# Mutating a minibinder against an Arm DNA-binding domain

How can a small helical protein fit a surface where nonpolar side chains lie among charged ones? Burying hydrocarbon is usually favorable, but a polar group stripped of water needs a new partner. The Arm DNA-binding domain-containing protein from Gammaproteobacteria poses this problem at a site built from strands, a helix and a loop.

The target sequence, which may be one domain of the protein, is: MPLSDTAARQAKFTGKQQKLSDEKGLFLLITSSGKYWRLKFRFGGKEKVLALGVYPEVSLKDARVKREEARRLMASIQVLPESRAR

The starting minibinder, 88 residues long, is: QNEFDELFLAKLRRVFAKTSDVSRLFIGAQLAYSEVFDLLRSRPGVSREEIRRFRRSAYRIARRLFRSSGVSSAEAKRLARRVLSTVQ

The predicted pose of the binder on its target:
Amino acid sequence: MPLSDTAARQAKFTGKQQKLSDEKGLFLLITSSGKYWRLKFRFGGKEKVLALGVYPEVSLKDARVKREEARRLMASIQVLPESRAR
Amino acid sequence: QNEFDELFLAKLRRVFAKTSDVSRLFIGAQLAYSEVFDLLRSRPGVSREEIRRFRRSAYRIARRLFRSSGVSSAEAKRLARRVLSTVQ
Repeated sequence: MPLSDTAARQAKFTGKQQKLSDEKGLFLLITSSGKYWRLKFRFGGKEKVLALGVYPEVSLKDARVKREEARRLMASIQVLPESRAR
Repeated sequence: QNEFDELFLAKLRRVFAKTSDVSRLFIGAQLAYSEVFDLLRSRPGVSREEIRRFRRSAYRIARRLFRSSGVSSAEAKRLARRVLSTVQ
């Protein structure tokens, strides 16, 4: 089930970190210091996490836009090829 | 020895050449850091000291490039720290 605006707004830190999942790897991390948008993805068989912003400065709608932008960047960012002599 | 620093710098420069939007720079920087860190950790026999040295260098490299993009010194430091926090 995708995350709702109501769930994001009403979530409270209860003494233990909590993740509220959306779709396609996006989740909201609830901590004692705030609520943080994160994007989970896999690279080389390892799970990785990107920071996308802070709720509510970044809304749920904005976080989803940033997720799509990050996914496009992963597919299209041109960095120098890894060079290895073999 | 500096091959990972140079690789990170090269990947970061390509991100910074394609956009001036700080949000995109931050996302791209996290991706670049994560990729190079993975390569470093994959090296047989890599030590914790080598990893710490790379993390210090990566912080300085990222901070410098964020400053060159026009953000304040304080914001560049904050963004660079956050870039390095993306690895689990």

All structures and binding changes here are computed predictions, not experimental observations.

At the outset, binder helix 2 lies across the site. Its I27 and L31 meet nonpolar target residues, its Q30 hydrogen bonds to the backbone of target A51, and its R24 and D38 form salt bridges with target E69 and K48, respectively. Each step mutates the binder and compares the result with the parent, the best design so far.

## K11N and R24V

Together, K11N and R24V give a better predicted binder. In helix 1, K11 only brushes the target loop, whereas the shorter N11 rests against target I77 and Q78 and hydrogen bonds to the Q78 backbone. In helix 2, V24 still touches target E69 but gives up the salt bridge, which appears dispensable. The binder also shifts position, so the gain cannot be assigned to either mutation. Both are carried forward.

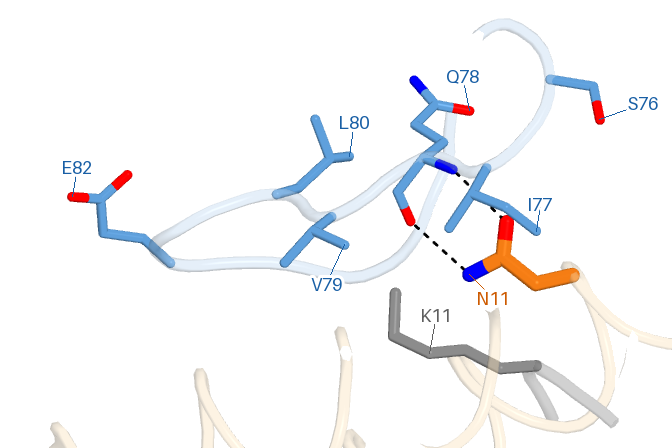
K11N beside target I77, Q78 and V79, with the old side chain in gray, the new one in orange and target residues in blue. In every panel, a dashed line is a polar contact in that particular model; the text follows the consensus of the predictions, so the two can differ.

## K18R and E35Q

With K18R and E35Q, the modelled interaction is essentially unchanged. Position 18 in helix 1 remains positive and only grazes the target near R72. In helix 2, Q35 keeps the glutamate's packing against target F43 and I77 but loses V79. These conservative swaps add no new bond, and the parent stays.

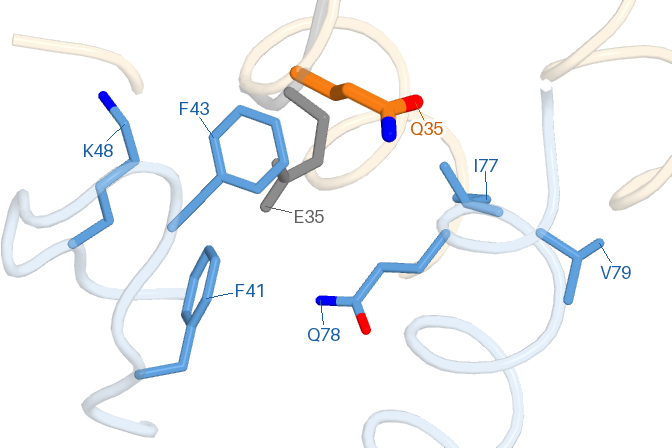
E35Q among target F43, I77 and V79.

## L31K, E35Q and L39F

The helix 2 mutations L31K, E35Q and L39F make a far poorer predicted binder, for which no reliable placement emerges. In the parent, L31 sits among target F41, L50, L73, M74 and I77. Lysine would bring a charge into this nonpolar pocket, the likeliest cause, especially as E35Q was just tolerated. A bulkier residue at 39, beside target V79, may also contribute. The variant is discarded.

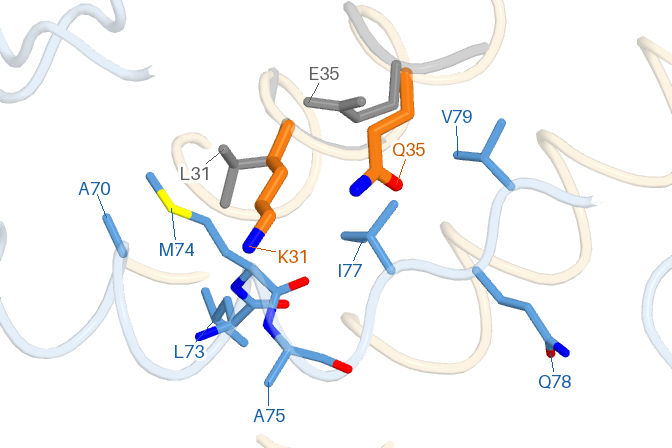
L31K and E35Q laid onto the parent's pose, near target L73, M74, I77 and V79.

## A10R and A32I

The modelled interaction gets stronger with A10R and A32I. A32 in helix 2 hardly reaches target I77, but isoleucine packs against it, plausibly burying more nonpolar surface. R10 in helix 1 makes only glancing contact with target L80, where alanine had no lasting contact. The contacts point toward I32, though it is not tested alone, and both mutations enter the parent.

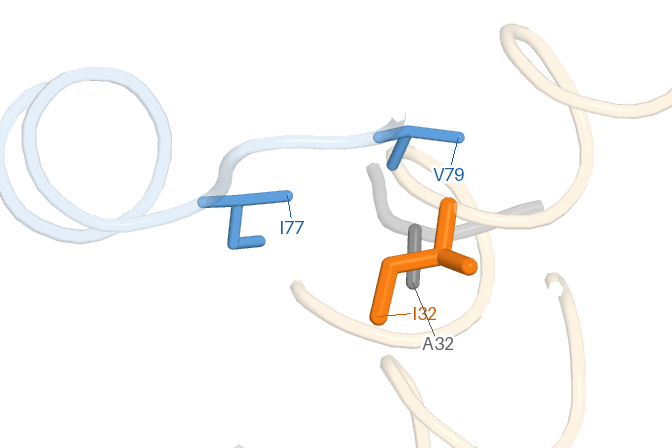
A32I next to target I77 and V79.

## R14L and G28Q

Introducing R14L and G28Q yields a poorer predicted binder. L14 in helix 1 loses the arginine's faint contact with target S76 and Q78. In helix 2, Q28 reaches target L73, which glycine scarcely touches, but binder I27 loses target K66 and binder I32 loses target I77. The added bulk may keep the helix from settling closely. Neither mutation is kept.

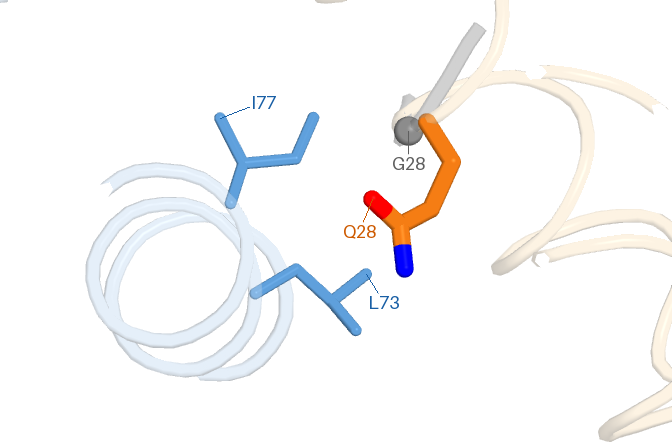
G28Q beside target L73 and I77.

## S34Q and E35Q

Pairing S34Q with E35Q in helix 2 makes the modelled interaction stronger. S34 hydrogen bonds to target K48, while the longer Q34 bonds to the backbone of target V49. Q35 retains packing on target F43 and V79 but forfeits the salt bridge that E35 makes with K48 in this parent. Because E35Q brought no gain earlier, Q34 and its backbone bond are the more likely source, although the surroundings have since changed. This variant becomes the parent.

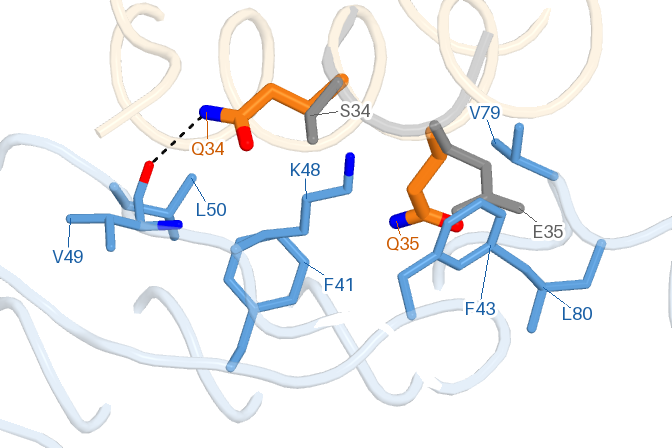
S34Q and E35Q with target F43, K48, V49 and V79.

## V24I and Q30L

V24I with Q30L leaves the modelled interaction much weaker. Q30 hydrogen bonds to the backbone of target A51, which leucine's side chain cannot do. The binder moves, placing L30 against target F43 and taking position 24 from target L73 to E69 and A70. Binder S23 trades its bond with target K66 for one with the A51 backbone, and binder I27 leaves target L52. This suggests that Q30 helps hold helix 2 in register. The parent is retained.

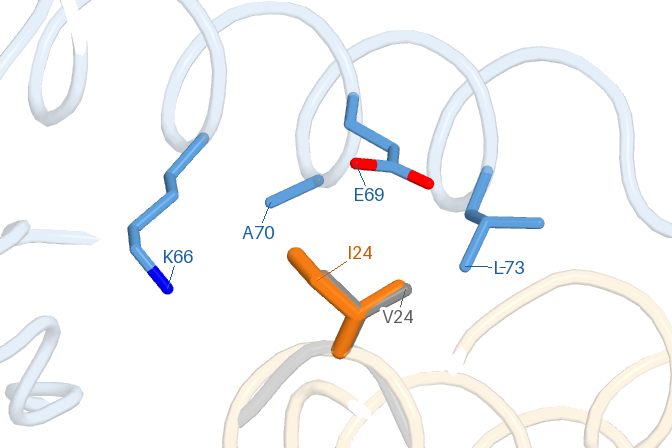
V24I near target E69, A70 and L73, with the old binder laid onto the new pose.

## R82I and T86M

A better predicted binder results from R82I and T86M. T86, in the binder's terminal loop, only skims target V49 and A51, whereas the long, flexible methionine lies against R38, V49, L50 and A51. In helix 4, I82 lightly touches target A51, where arginine had no persistent contact. Covering more of the target's strands probably explains the gain, and both mutations are adopted.

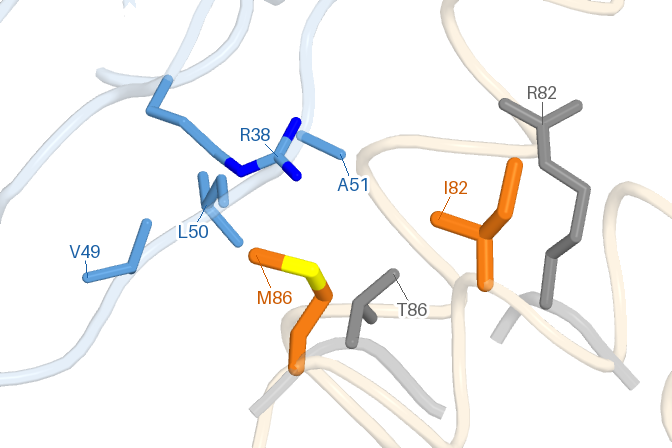
T86M and R82I by target R38, V49, L50 and A51.

## N11V, Q30T and Q34Y

Combining N11V, Q30T and Q34Y produces a much poorer predicted binder, with no dependable bound structure. In the parent, N11 touches target V79, while Q30 and Q34 bond to the backbone of target A51 and V49. Threonine may be too short, and tyrosine too bulky, to preserve those bonds. The three effects cannot be separated, and the variant is dropped.

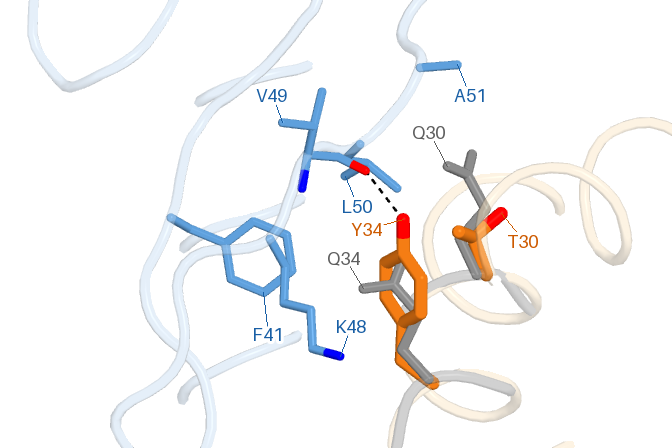
Q30T and Q34Y near target K48, V49, L50 and A51.

## F26T and Q30M

Under F26T and Q30M, the modelled interaction becomes far weaker, and the binder's placement is again uncertain. Threonine removes the ring that lies on target A51. Methionine roughly matches glutamine in length but lacks its amide. Every replacement of Q30 has accompanied a large loss, suggesting that the amide matters, though each came with other mutations. The parent stands.

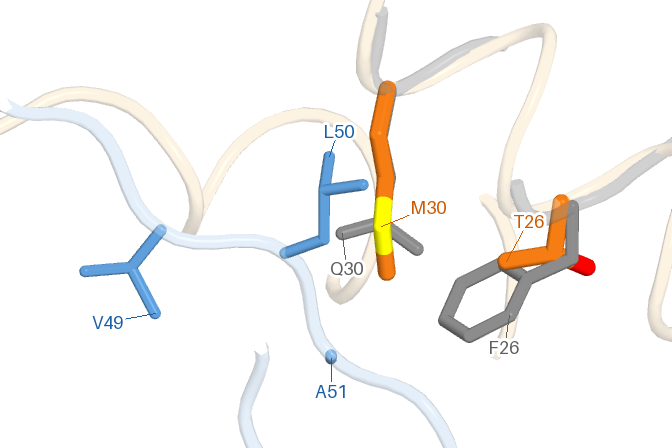
Q30M and F26T laid onto the parent's pose, beside target V49, L50 and A51.

## L31V and V36S

The variant carrying L31V and V36S is a far poorer predicted binder. V31 still touches target L50, M74 and I77 but no longer reaches F41 or L73. Farther along helix 2, S36 loses the valine's packing on target V79. Read alongside L31K, this suggests that the pocket needs a side chain both nonpolar and large enough to fill it, although V36S may share the cost. Both mutations are rejected.

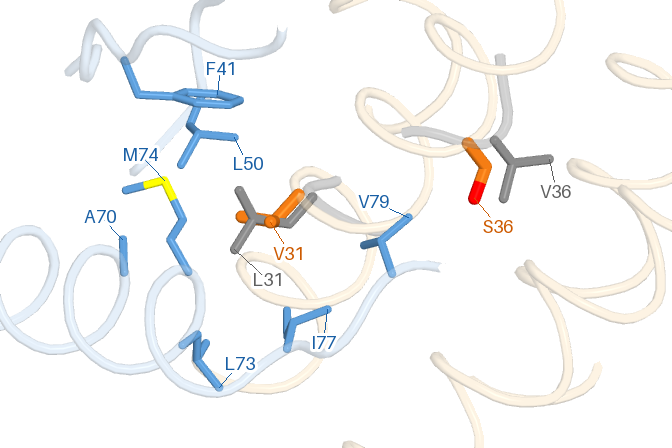
L31V and V36S with target F41, L50, L73, M74, I77 and V79.

## L7T and D38N

The modelled interaction gets weaker after L7T and D38N. In helix 1, the smaller T7 loses leucine's contact with target V79. In helix 2, N38 touches target F43 but, being neutral, cannot keep the salt bridge with target K48. Either loss could account for the result, and the parent is unchanged.

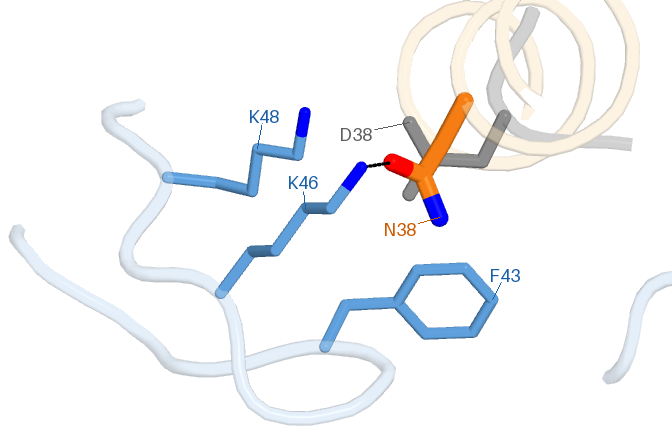
D38N near target F43, K46 and K48.

## N11K and Q34S

Restoring two starting residues through N11K and Q34S gives a poorer predicted binder. K11 loses contact with target V79, and S34 falls short of the target V49 backbone. Binder Q35 also loses a hydrogen bond to the V79 backbone. This agrees with the earlier gains involving N11 and Q34, without apportioning them, and both residues stay in the parent.

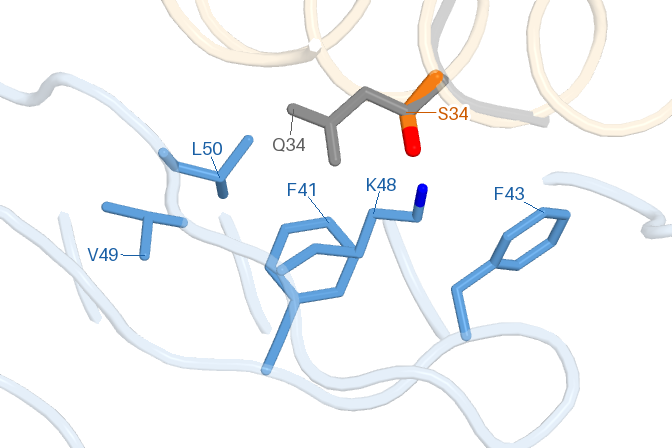
Q34S beside target F41, F43, K48 and V49.

## V22T, S47T and S69A

V22T, S47T and S69A together make no appreciable difference to predicted binding. They lie in helix 2, a loop and helix 3, respectively, and none holds a contact with the target before or after. Such modest changes away from the interface appear tolerated, but they are not carried forward.

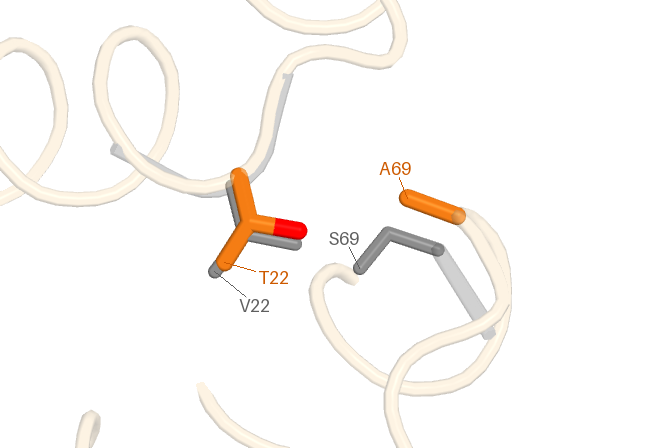
V22T and S69A, with no target residue close enough to be drawn.

## F26Y and I27L

With F26Y and I27L in helix 2, the modelled interaction gets weaker. Y26 preserves the contact with target A51. L27, however, meets target E69 and A70 where isoleucine meets L52, A70 and L73, and binder S23 loses its bond to target K66. Leucine and isoleucine differ only in branching, so shape is a plausible explanation. The parent keeps F26 and I27.

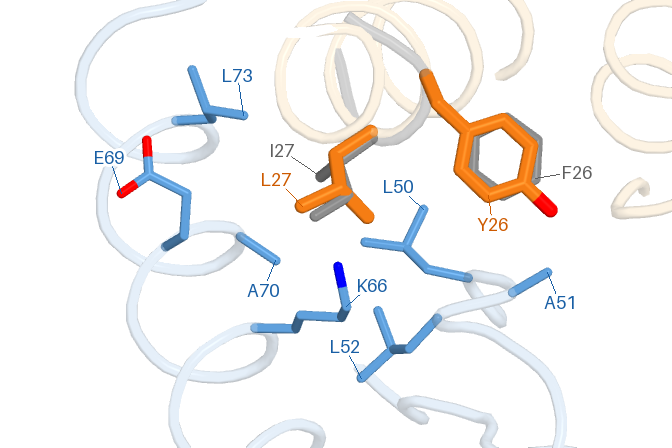
I27L and F26Y among target A51, L52, E69, A70 and L73.

## E6R, V15L and F37S

The set E6R, V15L and F37S makes a better predicted binder. Neither position 6 in helix 1 nor position 37 in helix 2 has lasting target contact in either form, and L15 in helix 1 loses the valine's packing on target I77. Binder Q35 gains a hydrogen bond to the I77 backbone, perhaps through a small readjustment, but the mutated residues' own contacts do not explain the improvement. All three are kept.

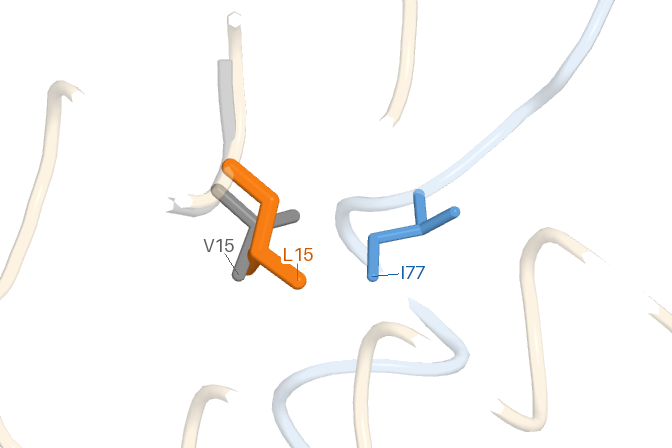
V15L near target I77.

## The resulting design

The best design overall carries E6R, A10R, K11N, V15L, R24V, A32I, S34Q, E35Q, F37S, R82I and T86M. It is a far better predicted binder than the starting design, and its interface is modelled with confidence.

Its sequence is: QNEFDRLFLRNLRRLFAKTSDVSVLFIGAQLIYQQVSDLLRSRPGVSREEIRRFRRSAYRIARRLFRSSGVSSAEAKRLARIVLSMVQ

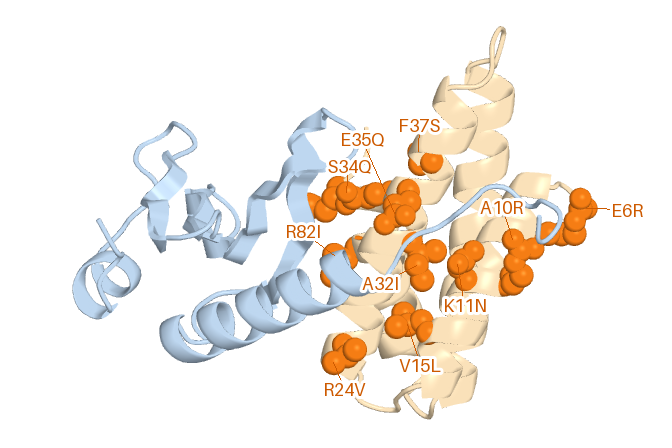
The whole final complex, with the target in pale blue, the binder in pale orange and side chains that differ from the start as orange spheres.

## What this target wants from a binder

Since mutations came in groups, preferences at single positions remain inferences. The predictions favor a nonpolar center on binder helix 2: leucine at 31 filling the pocket of target F41, L50, L73, M74 and I77, and isoleucine at 27 against target L52, A70 and L73. Beside this center, they favor glutamines at binder positions 30 and 34, whose amides reach the backbone of target A51 and V49.

Around the edges, the favored design covers target I77 and V79 with nonpolar binder residues L7, I32 and V36, while binder N11 touches V79 and binder Q35 bonds to the loop's backbone. Binder M86 extends the packing across the target's strands. Charges sit at the rim, where binder D38 pairs with target K46 and K48, and binder R10 with target E82.

The predictions argue most strongly against charging or shrinking binder position 31 and replacing the amide at 30. More tentatively, they discourage added bulk at 28, altered branching at 27, shortening 34 and neutralizing 38.